User: What surface of the heat-inducible transcription repressor HrcA does this 93-residue minibinder cover?

Target sequence: MVSERGLDVLRVIVQDYVSSREPVGSKSIVERHAFGVSAATIRNDMALLEEEELIAAPHTSSGRVPTDKGYRLFVDQLADVRPLTPAQRQAIHVFLGESVDLDDVLARTVRLLAQLTNQVALVQYPSLATSHVKHVELVALSTTRVLTVLITDTGRVEQRVVELAGDPDDAFLAVMRTRINQAVGGLGLAEAATRLETLSDEVEPAQRAAASVLAGTLVEQVLANRQERLLLAGSANLARTERDFPGSISPVLEAIEEQVVLLRLLGEMEADQHGVSVSIGRENAPFGLGETSVLTSGYSSSGGVLARLGVLGPTRMDYSTNMASVRAVARYLSRLLEER

Starting binder sequence: GIEERFKRFKKRIKKKEKKLRRYIERGEYEKAIELIVEMVDELIFFVRLIDLMGSDDEEEKERIVDETIKMMIPLFAILRYVYKQIRKEEAAQ

Modelled complex:
């Protein structure tokens, strides 16, 4: 069992290594920190930490770096996650509080978090039930332009402006509006797409070209409606930390592009201490992200956790500062959503 | 609760509906379009918020979502009317 001084030595090793990227030796600990004991005593503490697999030497005769187990212990017992100052919290509130659109609020949130942490930030859209068509609207904007609007029972609105040849009149659009809503209202999106593909065959030959364009556009709108999404920002931050990925940065880049892996990981993360859930290095191995740490917090409204937001980066990460930022941003997003 | 939020939200939308009627009566069609877009954006935002919120009564949640979406339909009908008037004025020139 590691002594209280041994835990303090571990904390210092994590802090020094995160800031410098240099393996930490007993002499530097004694010189830079006030333990009040000899370098030989610190070497003994470090030997015990190494025996417990909390630190390791990257090379023979080098100093020590934290292991994944060491970072886990640091996060669980040693990290000092201070609240942001009132000024910092007010700045977050002002930055997020001007948005009137959920998509914009989430986009602003992910950009803010990337800036605050200098990591890749992510915000998950909440899980949506299987979407069904609620209403389709057609609005003639001009003699050749029609606005098509798809509304689902999950509150998604997909709209397009469509160019039609032949100057479709209001009577045609009224008939199409009625037919489309009768055909697909209440259907799941896959069923609706299938039904829309045959709708133009039911129209008089003179109007089939216009009907086919409208139906085709609506099929595209239906198929573009995806159920699970992540917003990401700060991918450039990842490139600047490539050296901190001993094996390869490629799995992280693939996860960013495909998002399915990140969504699975977010769904598996447990509630945590300090309002933030942390997954470190090899804890992410089942997802192919064994050199990555992920810090997330749930955001909520009316007392229920809706989805998660957070950051990801190398295991050599400023856990205390990033946990504070993730927690604060999640809390302010939740408050903003509750007040609306 | 959710029902109280919906009542406050409906009150806000009704005030804007009165403003919208005045724009239409005065022929201020561009202002009417801007207000309709604003109102539709607010309705969409509210539906998404309710969908995100936890509820012990999923039936109430679904009813409120359905009612909110139904409030958009008259706004689209007004939008169709406004654009029809704009097209008529352009054709007369």
């Amino acid at each position: 069992m590691v002594s209280e001084r041994g835990l303090d030595v571990l904390r210092v090793i994590v802090q020094d290594y995160v800031s410098s990227r240099e393996p930490v030796g007993s002499k530097s600990i004694v010189e830079r920190h006030a333990f009040g004991v000899s370098a030989a005593t610190i070497r003994n503490d470090m030997a015990l930490l190494e025996e417990e697999e909390l630190i390791a030497a990257p090379h023979t005769s080098s100093g020590r770096v934290p292991t994944d187990k060491g970072y886990r212990l640091f996060v669980d017992q040693l990290a000092d996650v201070r609240p942001l100052t009132p000024a910092q919290r007010q700045a977050i509130h002002v930055f997020l509080g001007e948005s009137v659109d959920l998509d914009d609020v989430l986009a602003r949130t992910v950009r803010l978090l990337a800036q605050l942490t200098n990591q890749v930030a992510l915000v998950q859209y909440p899980s949506l039930a299987t979407s069904h068509v609620k209403h389709v609207e057609l609005v003639a904007l001009s003699t050749t332009r029609v606005l098509t609007v798809l509304i689902t029972d999950t509150g998604r609105v997909e709209q397009r402006v469509v160019e039609l040849a032949g100057d479709p009149d209001d009577a045609f659009l009224a008939v199409m509006r009625t037919r489309i809503n009768q055909a697909v209202g209440g259907l799941g999106l896959a069923e609706a797409a299938t039904r829309l593909e045959t709708l133009s065959d039911e129209v008089e030959p003179a109007q089939r070209a216009a009907a086919s364009v409208l139906a085709g556009t609506l099929v595209e709108q239906v198929l573009a409606n995806r159920q699970e999404r992540l917003l990401l920002a700060g991918s450039a931050n990842l490139a600047r930390t490539e050296r901190d990925f001993p094996g390869s940065i490629s799995p992280v880049l693939e996860a960013i592009e495909e998002q399915v892996v990140l969504l699975r990981l977010l769904g598996e993360m447990e509630a945590d201490q300090h309002g933030v859930s942390v997954s470190i290095g090899r804890e992410n191995a089942p997802f192919g992200l064994g050199e990555t740490s992920v810090l997330t917090s749930g955001y909520s409204s009316s007392g229920g956790v809706l989805a998660r937001l957070g950051v990801l980066g190398p295991t050599r990460m400023d856990y205390s500062t990033n946990m504070a930022s993730v927690r604060a941003v999640a809390r302010y997003l939740s408050r903003l959503l509750e007040e609306r | 609760g959710i029902e109280e939020r919906f009542k406050r939200f409906k009150k806000r939308i009704k005030k804007k509906e009165k403003k919208l009627r005045r724009y239409i009566e005065r022929g201020e069609y561009e202002k009417a379009i801007e207000l309709i877009v604003e109102m539709v954006d607010e309705l969409i935002f509210f539906v998404r918020l309710i969908d995100l919120m936890g509820s012990d009564d999923e039936e109430e949640k679904e009813r409120i979502v359905d009612e909110t979406i139904k409030m958009m339909i008259p706004l689209f009908a007004i939008l169709r009317y406004v654009y029809k008037q704009i097209r008529k004025e352009e054709a007369a020139q």

Model: The binder lays its second and third helices across a group of HrcA strands and their adjoining loops, and also reaches nearby helices, including the one near the end of the target chain. This surface mixes nonpolar patches with charged side chains. All structures and changes in binding described here are computed, not measured.

User: With the starting design as the baseline, what does Arg5Trp do?

Model: The calculation disfavors it, so the baseline stays. Arg5, in the binder's first helix, forms a salt bridge with the target's Glu338 and hydrogen bonds to the backbone of Leu337 and Glu338. The tryptophan variant cannot be placed reliably, but a neutral ring is probably a poor substitute for a positive charge at this acidic helix end.

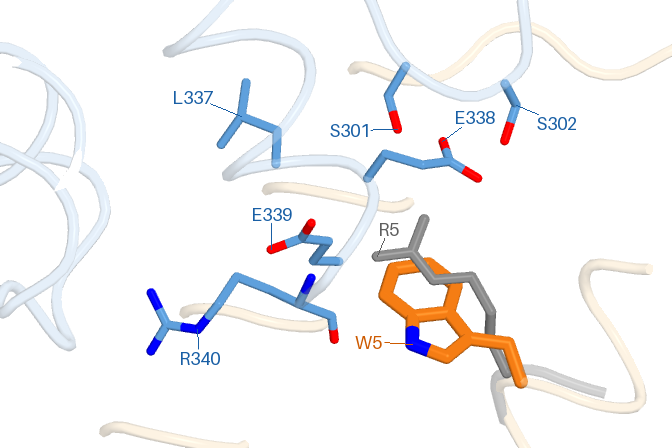
Arg5Trp is overlaid on the earlier pose, with the old side chain gray, the new one orange and target residues, including Leu337 and Glu338, blue. Each close-up shows one of several predicted models, with close polar atoms joined by dashes; the text counts only contacts that most of the models share.

User: How does Val37Phe fare?

Model: This variant is favored and becomes the baseline. Val37, in the binder's second helix, has no consistent contact with the target, whereas phenylalanine rests against the target's Leu147. The larger side chain seems to bridge a gap to a nonpolar part of the strands.

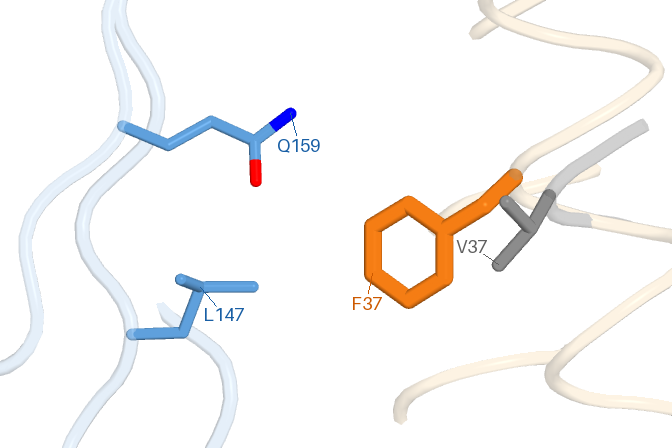
Val37Phe is shown with the target's Leu147 and Gln159.

User: What about Lys84Arg, in the third helix?

Model: It is disfavored, and lysine stays. The binder's Lys84 makes a salt bridge with the target's Asp170, which arginine only grazes. Both are positive, so the difference may lie in the reach and shape of the charged group.

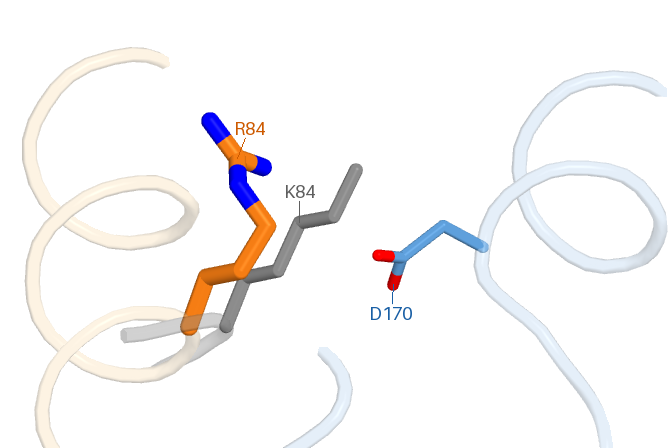
Lys84Arg is shown with the target's Asp170.

User: What happens with Phe76Leu?

Model: The calculation favors it, and it joins Phe37 in the baseline. In the binder's third helix, Phe76 lies against the target's Glu137, Val149 and Ile151; leucine keeps Glu137 and Val149. Elsewhere, the binder's Ile69 and Met72 gain contact with the target's Gly155 and Val157, while its Arg48 and Asp51 lose their packing against Gly155 and Thr154. A smaller side chain may let the third helix settle more comfortably on the strands.

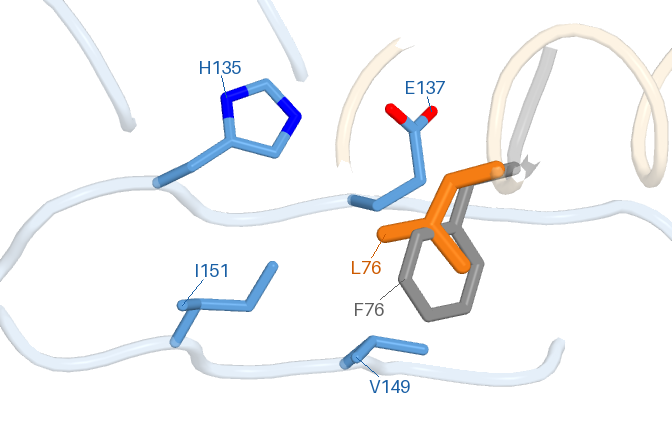
Phe76Leu is shown with the target's Glu137, Val149 and Ile151.

User: And Leu79Tyr, a turn further along?

Model: That change is strongly disfavored and is not kept. The binder's Leu79 sits against Val139 on a target strand, a pairing of two nonpolar side chains. With tyrosine, the prediction finds no dependable binding arrangement. Its longer ring and polar hydroxyl may fit poorly here.

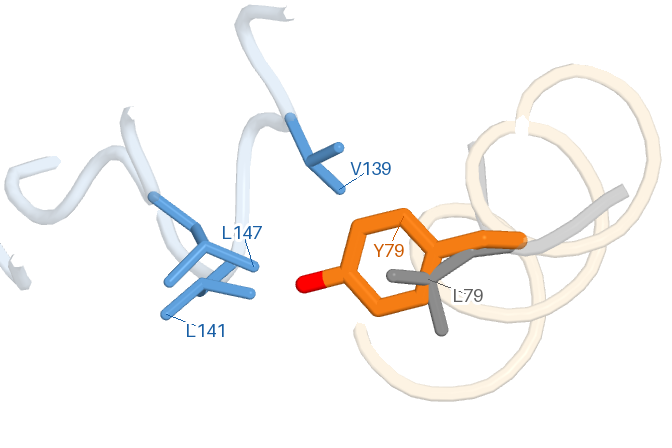
Leu79Tyr is overlaid on the earlier pose beside the target's Val139, Leu141 and Leu147.

User: How does Ile69Arg compare with the baseline?

Model: It is disfavored by a wide margin, so isoleucine remains. Ile69, in the binder's third helix, nestles against the target's Lys134, Asp153 and Gly155. Arginine could in principle pair with Asp153, but its placement is uncertain. A long, positive side chain so near Lys134 is a plausible source of trouble.

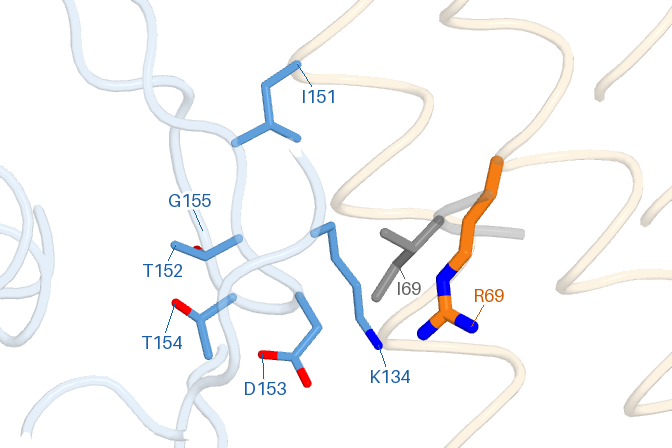
Ile69Arg is shown with the target's Lys134, Asp153 and Gly155.

User: What does Arg87Ile do?

Model: The calculation strongly disfavors it, and the baseline holds. Near the end of the binder's third helix, Arg87 touches the target's Ala140, Leu141 and Ser142, hydrogen bonds to the Ala140 backbone and forms a salt bridge with Asp170. Isoleucine still meets Leu141 and Ser142 but can make neither polar interaction, which likely explains the result. The binder's Lys84 pairs with Asp170 in this variant, apparently without making up the loss.

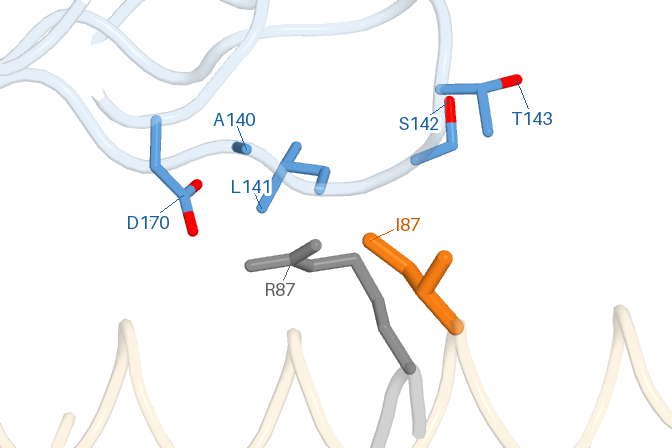
Arg87Ile is shown with the target's Ala140, Leu141, Ser142 and Asp170.

User: What is the result for Ile73Gln?

Model: It is heavily disfavored, so Ile73 stays. This third-helix residue leans on the target's His135, and the glutamine variant has no trustworthy pose to compare. The histidine ring may be better served by a compact nonpolar neighbor than by a flexible amide.

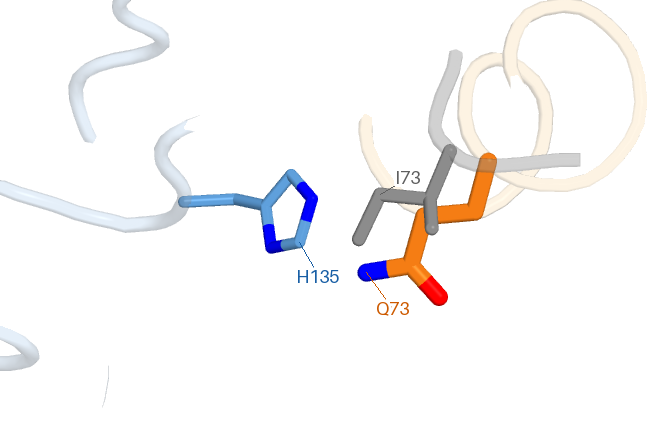
Ile73Gln is shown with the target's His135.

User: And for Arg80Met?

Model: This variant is also strongly disfavored and is dropped. Arg80, in the binder's third helix, lies over the target's Glu137, Val139 and Arg177, forming a salt bridge with Glu137. Methionine removes a positive charge close to Arg177, but removes the salt bridge too, and the resulting complex is uncertain. The attraction probably outweighs the repulsion.

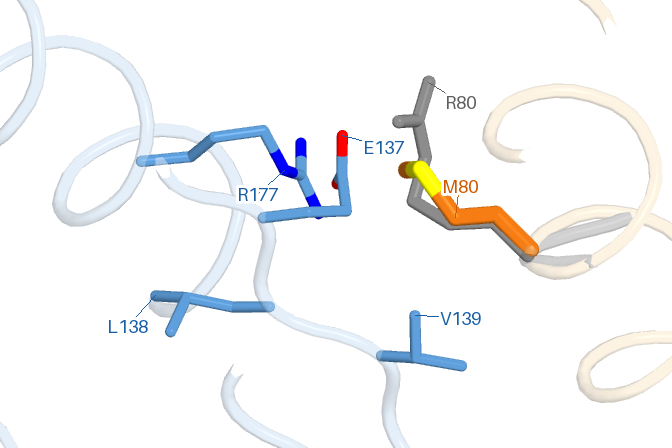
Arg80Met is overlaid on the earlier pose beside the target's Glu137, Val139 and Arg177.

User: How does Met53Glu, in a binder loop, fare?

Model: The calculation disfavors it, so methionine is retained. Met53 only brushes the target's Ser301, Ser302 and Leu306. Glutamate hydrogen bonds to both serines and touches Gly303, and the binder's Arg5 gains a hydrogen bond to Ser302. These added contacts do not explain the outcome, though drawing a charged group partly out of water may cost more than they return.

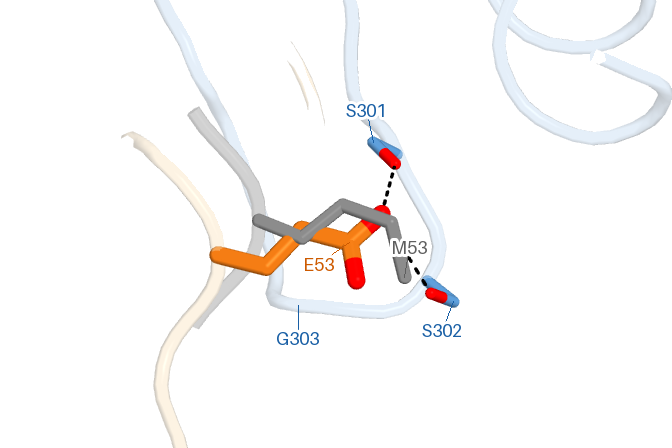
Met53Glu is shown with the target's Ser301, Ser302 and Gly303.

User: What about Ile44Ala, in the second helix?

Model: It is strongly favored and enters the baseline alongside Phe37 and Leu76. Ile44 presses on the target's Val157, while alanine hardly reaches Val157 or Gly155. Its neighbors gain contacts, however: the binder's Phe37, Val40 and Val47 now meet the target's Gln159, Val157 and Thr154, respectively. The binder's Ile69 loses Gly155 and its Leu76 loses Val149. The pattern suggests that isoleucine props the second helix away from the strand.

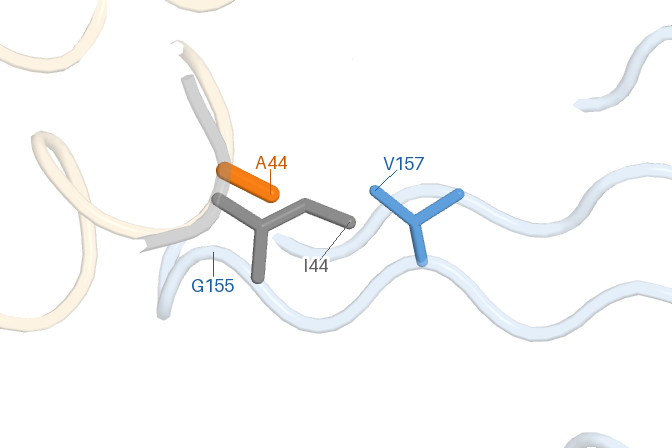
Ile44Ala is shown with the target's Gly155 and Val157.

User: What does Ala44Val do at that same position?

Model: The calculation has no clear preference, so alanine stays. Valine restores packing against the target's Val157. Among other shifts, the binder's Ile69 gains the target's Thr154 and Gly155, while its Phe37 loses Leu147 and its Arg5 loses contacts with Glu338. There seems to be room for valine, even if the slightly larger isoleucine is too much.

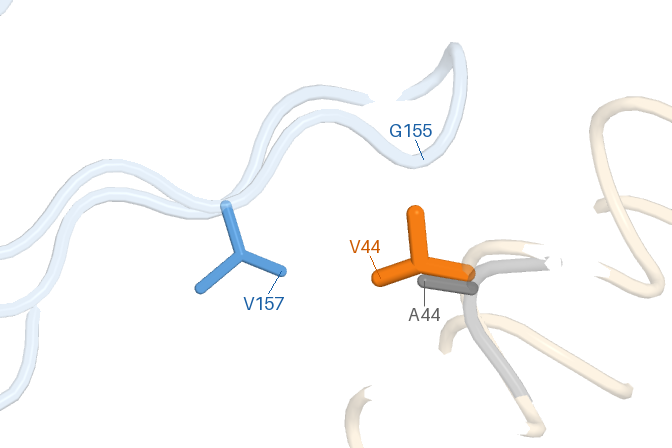
Ala44Val is shown near the target's Gly155 and Val157, with the old binder overlaid on the new pose.

User: How does Phe45Glu compare?

Model: It comes out about level, and phenylalanine is kept. Phe45, in the binder's second helix, touches the target's Val100, Asp101, Leu102, Leu337 and Arg340. Glutamate makes no lasting contact, and the binder's Arg5 loses its hydrogen bonds to the target backbone. The binder's Leu52 and Leu76 gain the target's Leu102 and Val149, but the contacts do not readily explain why so much can be lost without penalty.

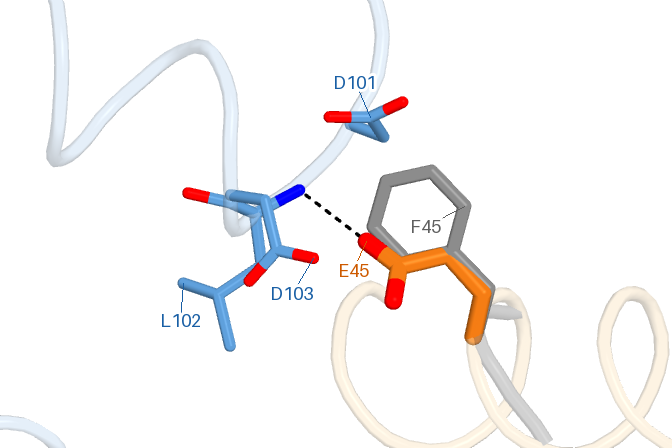
Phe45Glu is shown near the target's Asp101, Leu102 and Asp103, with the old binder overlaid on the new pose.

User: What happens with Leu76Ala?

Model: The calculation disfavors it sharply, and leucine remains. Both side chains touch the target's Glu137, though with alanine the binder's Val47 and Asp51 lose the target's Thr154. That explains little of so large an effect. Since leucine is also preferred to phenylalanine, the site appears to suit an intermediate size, with alanine leaving it underfilled.

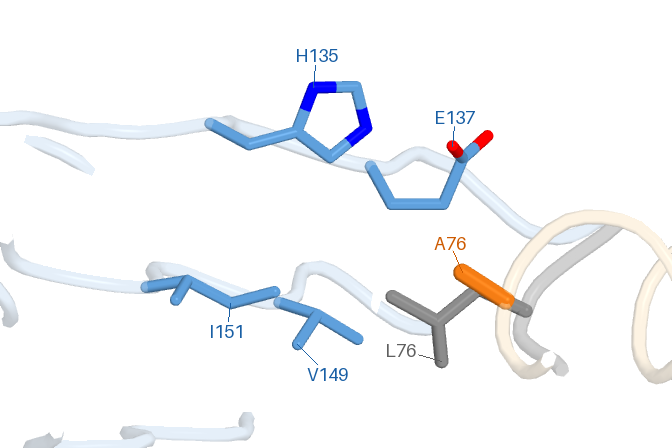
Leu76Ala is shown with the target's Glu137, Val149 and Ile151.

User: And with Asp41Phe?

Model: It is neither favored nor disfavored, leaving the baseline unchanged. Asp41, in the binder's second helix, just skims the target's Val100. Phenylalanine reaches the target's Val157, but the binder's Met72 loses that same partner, so one contact may simply replace another.

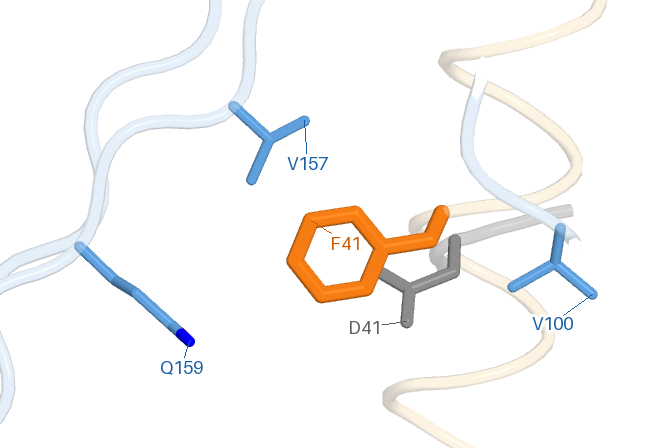
Asp41Phe is shown with the target's Val100, Val157 and Gln159.

User: What is the outcome for Asp51Ala?

Model: It roughly ties with the baseline and is not carried forward. Asp51, late in the binder's second helix, rests on Thr154 in a target loop. Alanine scarcely reaches it, and the binder's Met72 loses the target's Val157. Neither contact appears decisive.

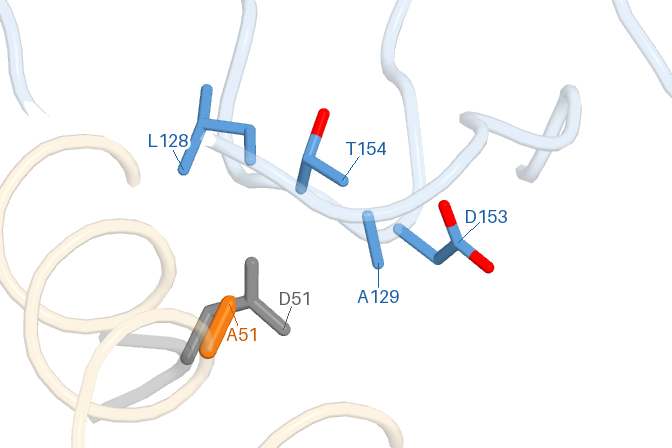
Asp51Ala is shown with the target's Asp153 and Thr154.

User: How does Leu49Val fare?

Model: The calculation rates it about the same, so leucine stays. Either residue at this second-helix position contacts the target's Leu337 and Arg340. The binder's Phe45 loses Leu337 and its Val47 loses the target's Thr154, but the shorter nonpolar side chain seems adequate.

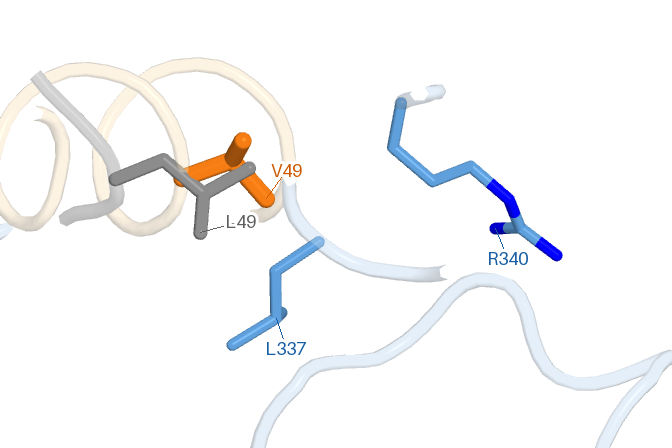
Leu49Val is shown with the target's Leu337 and Arg340.

User: Which design is best overall, and what does this target want from a binder?

Model: The best design combines Val37Phe, Ile44Ala and Phe76Leu. The calculation strongly favors it over the start and predicts its interface with confidence.

Final binder sequence: GIEERFKRFKKRIKKKEKKLRRYIERGEYEKAIELIFEMVDELAFFVRLIDLMGSDDEEEKERIVDETIKMMIPLLAILRYVYKQIRKEEAAQ

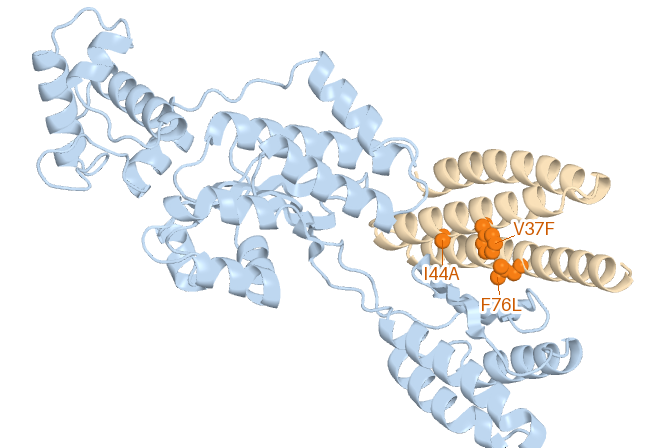
The whole final complex is shown with the target pale blue, the binder pale orange and the side chains that differ from the start as orange spheres.

The predictions favor a third helix that combines nonpolar packing with well-placed positive charges. The binder's Ile69, Ile73, Leu76 and Leu79 follow the target strand from Lys134 to Val139, while its Arg80 and Arg87 pair with the target's Glu137 and Asp170. Medium-sized aliphatic side chains suit that nonpolar row. The changes to avoid are arginine at 69, glutamine at 73, alanine at 76, the aromatic residues tried at 76 and 79, and nonpolar replacements for either arginine.

On the binder's second helix, the predictions favor phenylalanine at 37, reaching the target's Leu147, and a small residue at 44, alanine or valine, opposite the target's Val157. Binder positions 41, 45, 49 and 51 each tolerate the change tried. Elsewhere in the binder, Arg5 is preferred to tryptophan, Met53 to glutamate and Lys84 to arginine. Predicted binding appears to depend more on matching size and charge to each site than on adding contacts.